Substitutions in a minibinder against an Acinetobacter NF045616 family protein

The target was an NF045616 family extracytoplasmic (lipo)protein from Acinetobacter.

Target sequence: MDKKITRLNHSPRILLILLLTMFIASYANAMRSQYLGGEINISTKNNQPCLYIDDKNLKGIYYIHLFESHSMLRIGSYFEDFSKRYPMKNQCLPFSALKPTKKLNQNKPYLVVLEAGRFIFGKKFCIASNNNKEIFIQEVNSGKCETVKSSFLKNLLKLF

Starting binder sequence: NNLSKEEIKELISIVQKMPQNGGLKGISKSDLKRAAELLKKEPEDDRFQTLAEFIENYDPDDDSKADETYQYILYAYFKLHRMADE

Predicted starting complex, target first:
């Protein structure tokens, strides 16, 4: 039943409800993932991108597709059985294993996906190099390659 | 497979537009109709049939199924590429 203005002005329950709804809305947005399996992790190994997933219990055949993110044109693929090669952090799959083998262009957004039965893992990323010719992985923001500011902004937002 | 290689490539070209647009919105009626026709040629793939059904019942004013439809689009697009590779 509605209580009018006095309930809104001084009720700590209204403040708690507002905080809970903000938390629930944030949680619901996180649950609307584009990919059922979650994100692919991309590290660097031997100066090339190398992918892995956190899930450790998948079985059967998996397929990897590499796309140019803007056009969604497929430029590379790979498949294997998890029992023969499981892409894990300590045994990531190098992008040189994809066919055809190609060097990725800097400042160009890509999408890599791994499909395994019903699950789809994915990651948008760019490649860059530092002054020592070492490559690193950039995030994609609004369709553009981003320098390493997203984690700083994310940590800053957690403070407020 | 009941789809020919040419039909697989045709369907890839139509479905490729769907991720570019973030879903079915903005895809021409003729492309949507053709995509549904081609998907139905693989009756053993329940997810192709589900996507065909979502395309046929598409309502641009009802986004309640948008996330689910997008997942079926991705599945179909990735599988079509596997079929083209065979």
């Amino acid at each position: 039943m509605d209580k009018k203005i006095t309930r809104l002005n001084h009720s700590p329950r209204i403040l708690l409800i507002l905080l809970l709804t903000m938390f629930i809305a944030s949680y619901a947005n996180a649950m609307r993932s584009q990919y059922l399996g979650g994100e692919i992790n991309i590290s660097t190994k031997n100066n090339q991108p190398c992918l892995y997933i956190d899930d450790k219990n998948l079985k059967g055949i998996y397929y990897i597709h590499l796309f140019e993110s803007h056009s969604m044109l497929r430029i590379g693929s790979y498949f294997e059985d998890f029992s023969k090669r499981y892409p894990m952090k300590n045994q990531c799959l190098p992008f040189s294993a994809l066919k055809p083998t190609k060097k990725l262009n800097q400042n160009k957004p890509y999408l890599v996906v791994l499909e395994a039965g019903r699950f789809i893992f994915g990651k948008k990323f760019c490649i860059a190099s530092n002054n020592n010719k070492e490559i690193f992985i950039q995030e994609v923001n609004s369709g553009k390659c981003e320098t390493v500011k997203s984690s700083f902004l994310k940590n800053l937002l957690k403070l407020f | 497979n009941n789809l020919s290689k040419e039909e697989i490539k045709e369907l890839i070209s139509i479905v490729q537009k769907m991720p570019q647009n973030g879903g079915l919105k903005g895809i021409s009626k003729s492309d949507l109709k053709r995509a549904a026709e081609l998907l139905k040629k693989e009756p053993e793939d329940d997810r192709f049939q589900t996507l065909a059904e979502f395309i046929e019942n598409y309502d641009p004013d009802d986004d309640s199924k948008a996330d689910e439809t997008y997942q079926y689009i991705l599945y179909a697009y990735f599988k079509l590429h596997r079929m083209a590779d065979e």

All structures were computed, and the effect of each substitution was judged from how a prediction model scored the interface, with nothing measured experimentally.

1. Q16Y/H81E ranked about level with the parent sequence. Q16, in binder helix 1, had hydrogen-bonded to the backbone of target S71 and rested against target M72, whereas tyrosine found no lasting partner. In helix 4, H81 had leaned on target R74, and E81 formed a salt bridge with that arginine while binder D85 lost its own. The pose shifted: binder D46 and R47 made polar contacts with target R118 and binder Q71 met target L36, but binder Y77 lost its hydrogen bond to the target M72 backbone and binder F78 left target I120. Gains and losses may have cancelled. Neither substitution was kept.

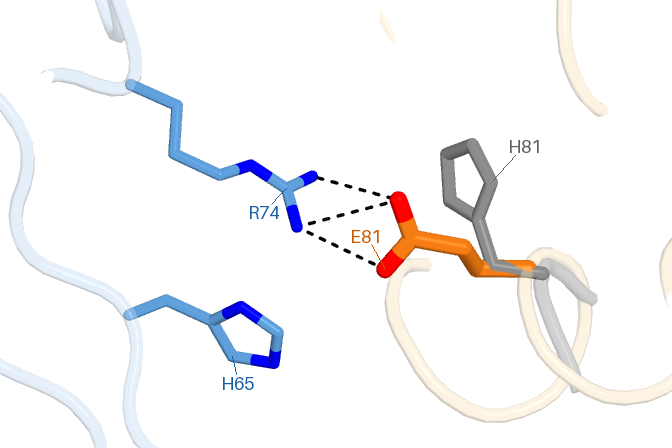
H81E near target H65 and R74, with the old binder laid onto the new pose, the old side chain in gray, the new one in orange and target residues in blue. Only one of the repeated predictions is pictured each time, with dashes for its possible hydrogen bonds; the discussion ignores those that don't recur across predictions.

2. D85E was predicted to be severely damaging. D85, near the end of binder helix 4, had formed a salt bridge with target R74, and with glutamate there the binder could not be placed reliably. Since the charge was unchanged, the extra methylene may have put the carboxylate in a poor position, though there were no dependable contacts to confirm this.

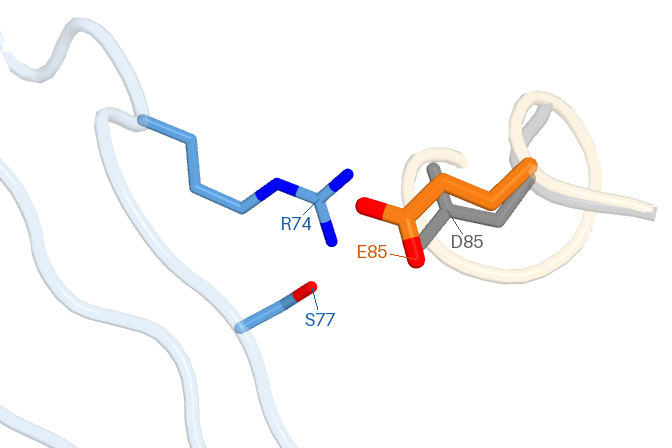
D85E with target R74 and S77, the variant laid onto the earlier design's pose.

3. H81D was far inferior by the score. The histidine had lain against target R74, and aspartate made no stable contact despite its complementary charge. Binder Q16 lost its hold on target S71 and M72, and binder Y77 lost its backbone hydrogen bond to M72; new contacts with target R118 and L36 did not compensate. Glutamate had reached R74 from this position in variant 1, so aspartate was probably too short to replace what the ring had provided.

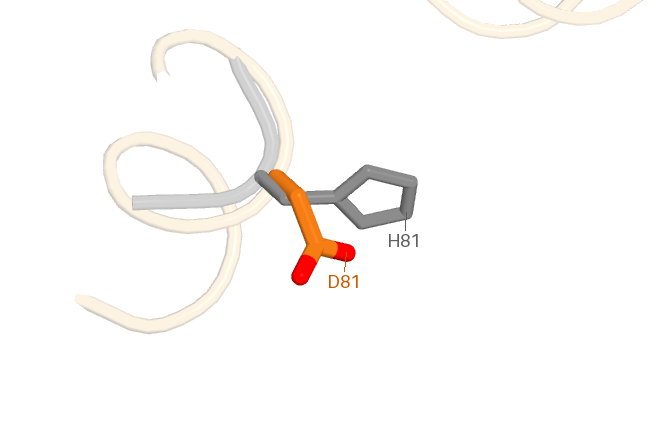
H81D, the old binder laid onto the new pose, with no target residue near enough to draw.

4. R47Y/D85N ranked lower than the parent sequence. R47, in binder helix 3, had touched target R118, a pairing of like charges. Y47 lay against target L36 and R118 and hydrogen-bonded to the latter, but the neutral N85 gave up the salt bridge to target R74. Binder D46 paired with R118 and binder Q71 gained contacts with target S33 and Q34, while the Q16 contacts and the Y77 hydrogen bond at the target's S71–M72 loop disappeared. The losses around that loop seemed to outweigh the gains, although the two substitutions could not be judged separately.

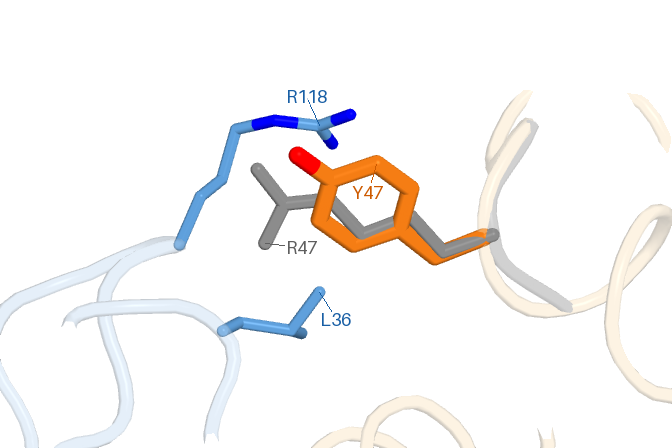
R47Y with target L36 and R118, the old binder laid onto the new pose.

5. D67E/D85E ranked far lower. D67, in binder helix 4, had no persistent target contact, while D85 had supplied the salt bridge to target R74. The variant gave no trustworthy binding geometry. D85E alone had done the same in variant 2, so it was enough to account for the result, and the effect of D67E remained unknown.

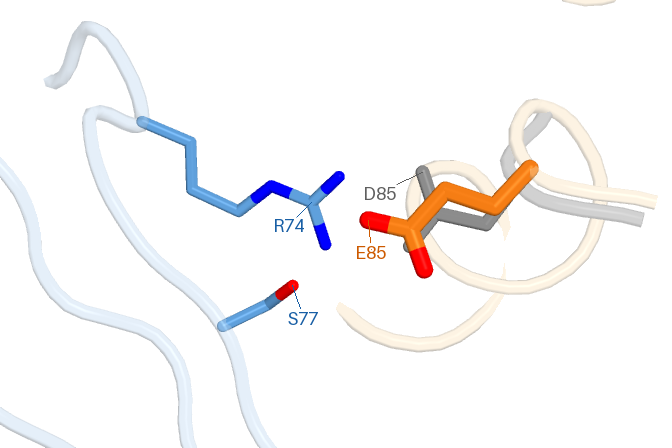
D85E beside target R74 and S77, with the variant superimposed on the earlier design's pose.

6. For Q16N, the prediction was heavy damage. Glutamine had reached from binder helix 1 to the backbone of target S71 and the side chain of target M72; with asparagine, the placement of the whole binder became uncertain. The shorter amide may have fallen short of the loop, and asparagine also suits helices less well. Reach was unlikely to be the full explanation, since variant 1 had lost the same contacts without falling in rank.

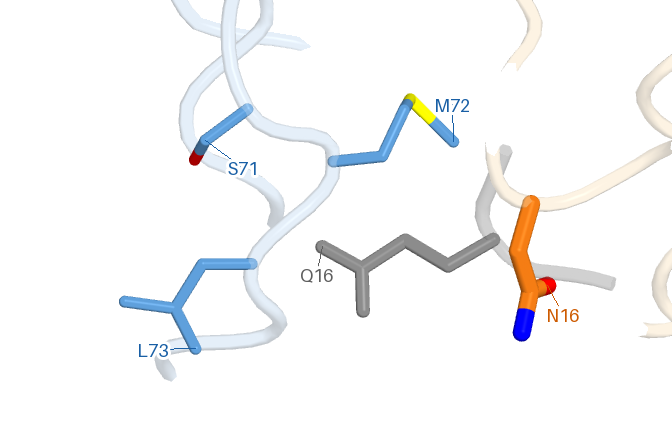
Q16N with target S71, M72 and L73.

7. R82W proved greatly inferior by the score. R82, in binder helix 4, had lain against Y63 and E115 on the target's strands and formed a salt bridge with E115. Tryptophan offered a broad ring but no positive charge, and no convincing pose emerged. The site appeared to need arginine's combination of a long flexible chain and a charged tip.

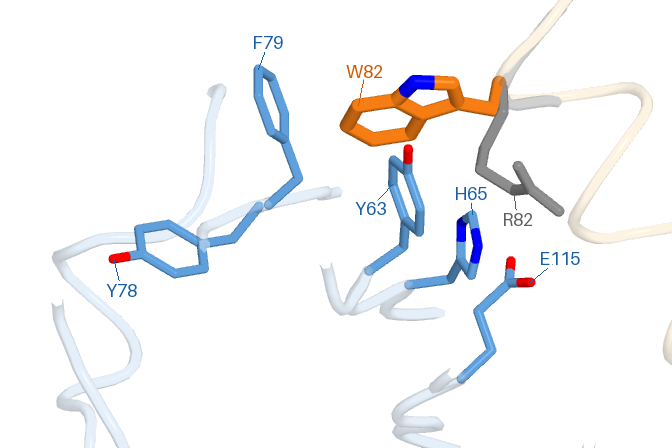
R82W with target Y63, H65, Y78, F79 and E115, the variant laid onto the earlier design's pose.

8. P19A was predicted to be advantageous. Proline and alanine both touched target M72 from binder helix 1, and the one other change was that neighboring Q20 lost its hydrogen bond to the backbone of target S71. The contacts therefore did not explain the gain. Alanine restores a backbone NH and generally favors a helix, which may have helped this segment sit against the target loop. P19A was carried into the new parent sequence.

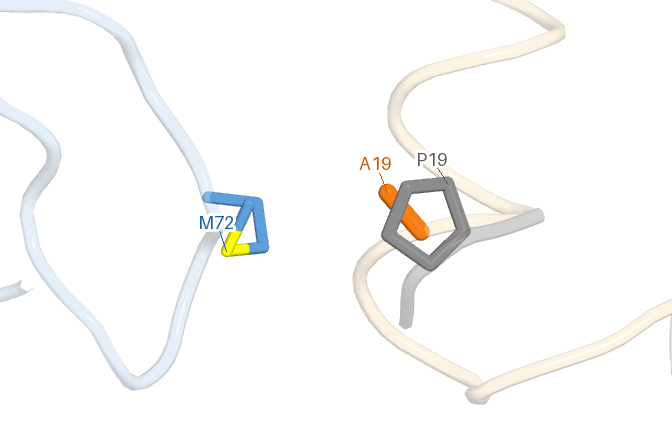
P19A next to target M72.

9. Q16S/F78H fell far below the parent sequence in rank. Serine only grazed target S71 and M72, without the hydrogen bond that glutamine had made. F78, in binder helix 4, had covered a largely nonpolar patch formed by target H65, F67, V113, E115 and I120. Histidine hydrogen-bonded to H65 and E115, kept V113 and reached target Y63, but left F67 and I120. Additional contacts from binder Q20 to the S71–M72 loop and from binder D46 to target R118 did not rescue the variant. A polar ring on that patch and a shortened residue 16 were both plausible costs, and neither was isolated.

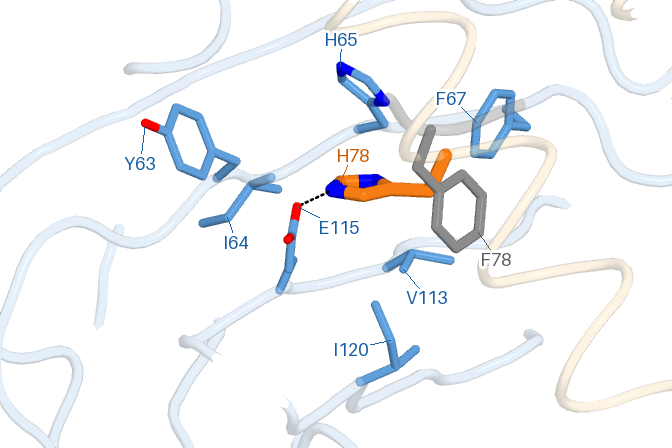
F78H with target Y63, I64, H65, F67, V113, E115 and I120.

10. E68I was predicted to be tolerated, with essentially no change in rank. Neither glutamate nor isoleucine at this position of binder helix 4 held a consistent contact with the target, so trading a charge for a nonpolar branch probably had little to act on. The parent sequence kept E68.

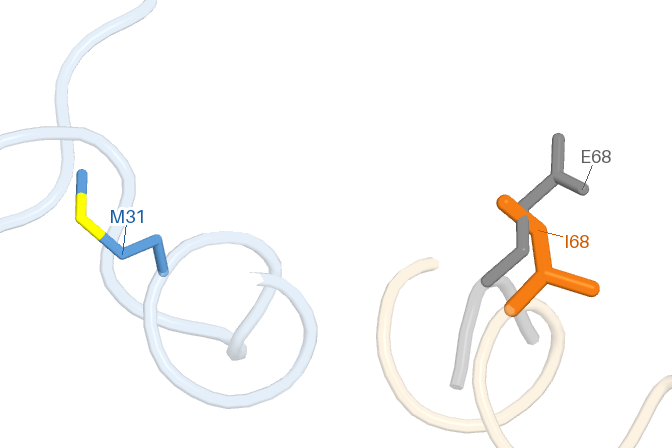
E68I with target M31.

11. Q20R/F78P was superior by the score. In the parent sequence, binder Q20 had hydrogen-bonded to the backbone of target H70 and touched target S71; arginine kept only the S71 contact. P78 covered less than phenylalanine had, staying on target H65 and V113 and releasing F67, E115 and I120. Meanwhile helix 3 engaged target R118, through a salt bridge from D46 and through side-chain contact and a backbone hydrogen bond from R47. Proline usually strains a helix, but here its compact ring may have let the binder settle toward R118. Similar R118 contacts had appeared in lower-ranked variants, so they were at most part of the reason, and neither substitution could take sole credit. Both were carried forward alongside P19A.

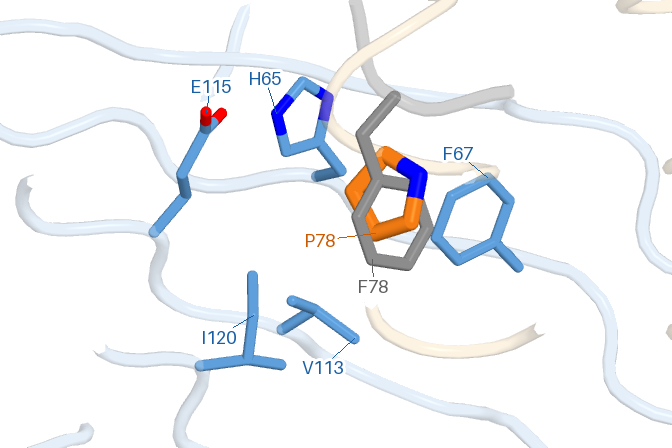
F78P with target H65, F67, V113, E115 and I120.

12. P78Y ranked lower than the new parent sequence. Tyrosine regained the broad footprint of the original phenylalanine, adding target F67, E115 and I120 to H65 and V113, and binder H81 gained a hydrogen bond to target R74. However, binder D46 and R47 both let go of target R118. With R20 unchanged, the drop was attributable to position 78, and it suggested that a large ring there could cost more at helix 3 than it gained locally. P78 was retained.

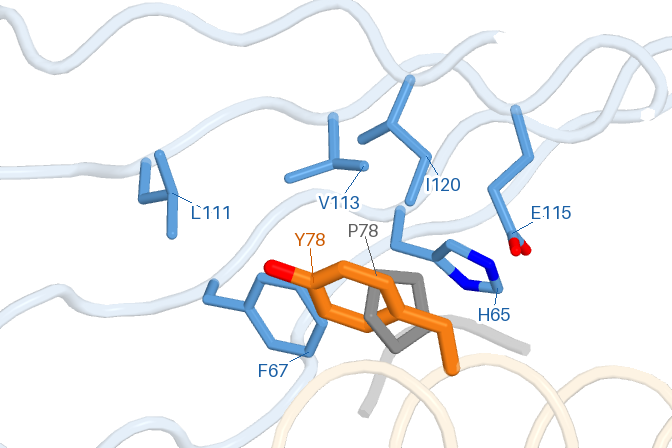
P78Y with target H65, F67, L111, V113, E115 and I120.

13. With R82K, the binder was far inferior by the score. Lysine preserved the charge, yet it kept neither arginine's salt bridge with target E115 nor its contact with target Y63, and the binder adopted a different pose. Arginine's flat guanidinium group reaches farther, can give paired hydrogen bonds to a carboxylate and can lie along an aromatic ring. Positive charge alone was apparently insufficient.

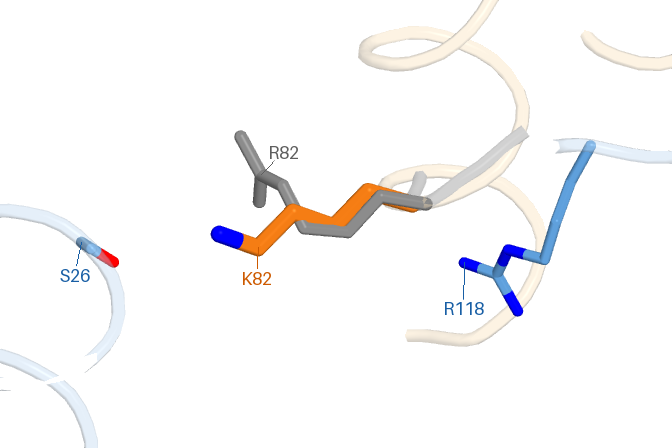
R82K with target S26 and R118, the old binder laid onto the new pose.

14. R82M was predicted to be strongly damaging. Methionine still rested on target Y63 but could not pair with target E115, which formed a salt bridge with binder K79 instead. That replacement did not make up the loss. Taken with the tryptophan and lysine results, this indicated that position 82 needed to serve Y63 and E115 together, as only arginine had.

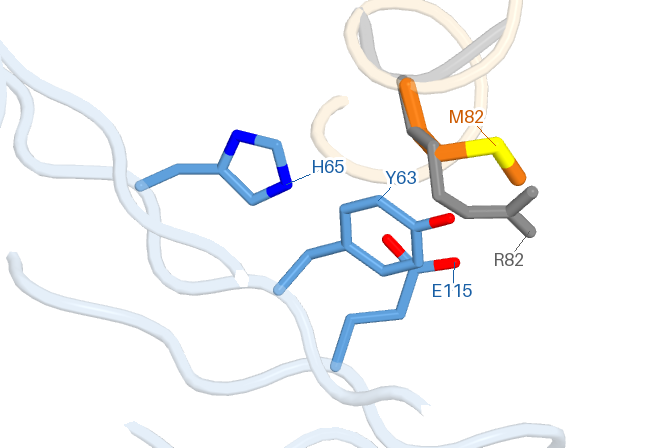
R82M with target Y63, H65 and E115.

15. Q16K/Y77W ranked much lower. Lysine made only glancing contact with target S71 and M72 and did not reproduce glutamine's hydrogen bond. In binder helix 4, tryptophan remained against target F67 and M72, but lacked the hydrogen bond that tyrosine had made to the M72 backbone. The salt bridge from binder D46 to target R118 also disappeared. Losing both of these polar attachments to the target loop was a likely cause, though the share of each substitution was unresolved.

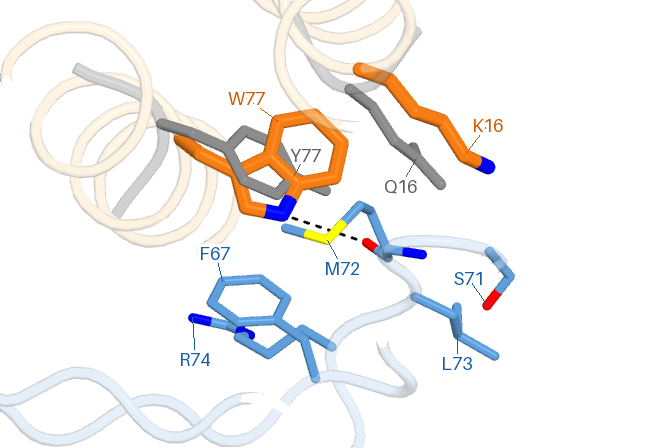
Y77W and Q16K with target F67, S71, M72, L73 and R74.

16. A19P/L74M left the rank about unchanged. The restored proline touched target M72 just as alanine had. In binder helix 4, methionine preserved leucine's contact with target Y35 and extended to target L111. Because alanine had been superior to proline in variant 8, a gain from M74 may have offset a loss from P19, or position 19 may have mattered less in this background. The pair was not adopted.

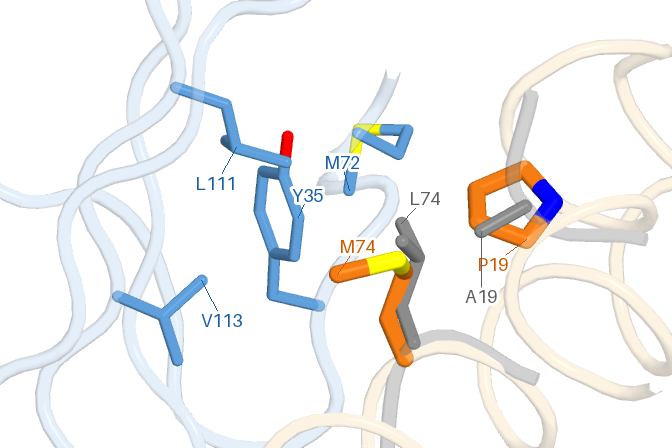
L74M and A19P with target Y35, M72, L111 and V113.

17. L74A/R82K was markedly inferior by the score. Alanine still touched target Y35, as leucine had, but K82 lost arginine's contacts with target Y63 and E115, and the binder took up another pose. R82K alone had behaved this way in variant 13, so little could be concluded about the smaller side chain at position 74.

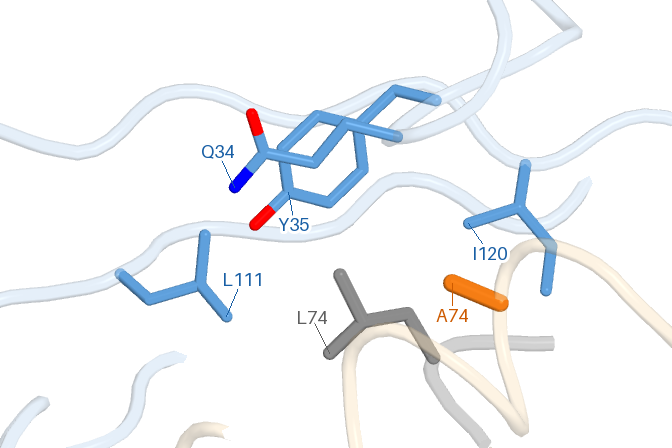
L74A with target Q34, Y35, L111 and I120.

The best design overall was variant 11, carrying P19A/Q20R/F78P. It ranked far higher than the starting binder, and its interface was predicted with confidence.

Final binder sequence: NNLSKEEIKELISIVQKMARNGGLKGISKSDLKRAAELLKKEPEDDRFQTLAEFIENYDPDDDSKADETYQYILYAYPKLHRMADE

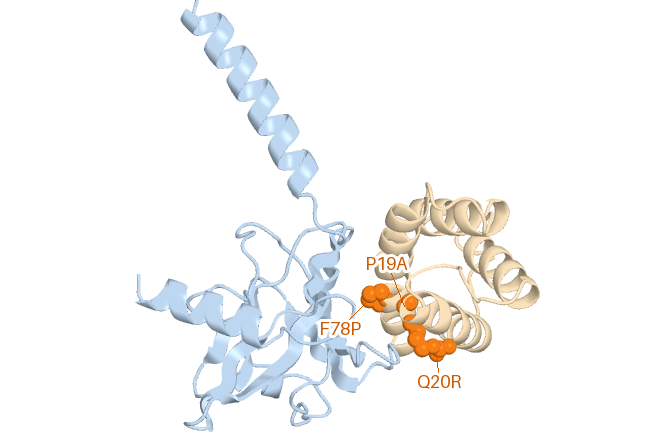
The whole final complex, with the target in pale blue, the binder in pale orange and the side chains that differ from the start as orange spheres.

The predictions favored a binder that laid helix 4 across the target's strands, held by two salt bridges. Binder position 82 needed arginine against target Y63 and E115, with lysine, methionine and tryptophan all strongly disfavored. Target R74 was best served by the short acid D85 with H81 alongside. D85E and H81D were changes to avoid, although a variant in which E81 took over the salt bridge was tolerated.

On the nonpolar surface, the predictions preferred compact proline to tyrosine at binder position 78, over target H65 and V113, so wider coverage was no guarantee of a higher rank. Leucine at binder position 74 met target Y35, and methionine appeared acceptable there. Binder Y75 rested on target L36 and I120, Q71 on target Q34 and L36, and Y70 hydrogen-bonded to target K124, but these positions were never varied.

At the target's S71–M72 loop, the favored arrangement was glutamine at binder position 16 and tyrosine at 77, each combining side-chain contact with a hydrogen bond to the target backbone. Asparagine at 16 was strongly disfavored. Alanine at binder position 19 was preferred to proline when compared alone, and R20 lay against S71, though its own contribution was not isolated. Binder D46 and R47 added a hold on target R118, despite the like charges of the two arginines, but that hold never made up for losing the contacts with the loop or with E115.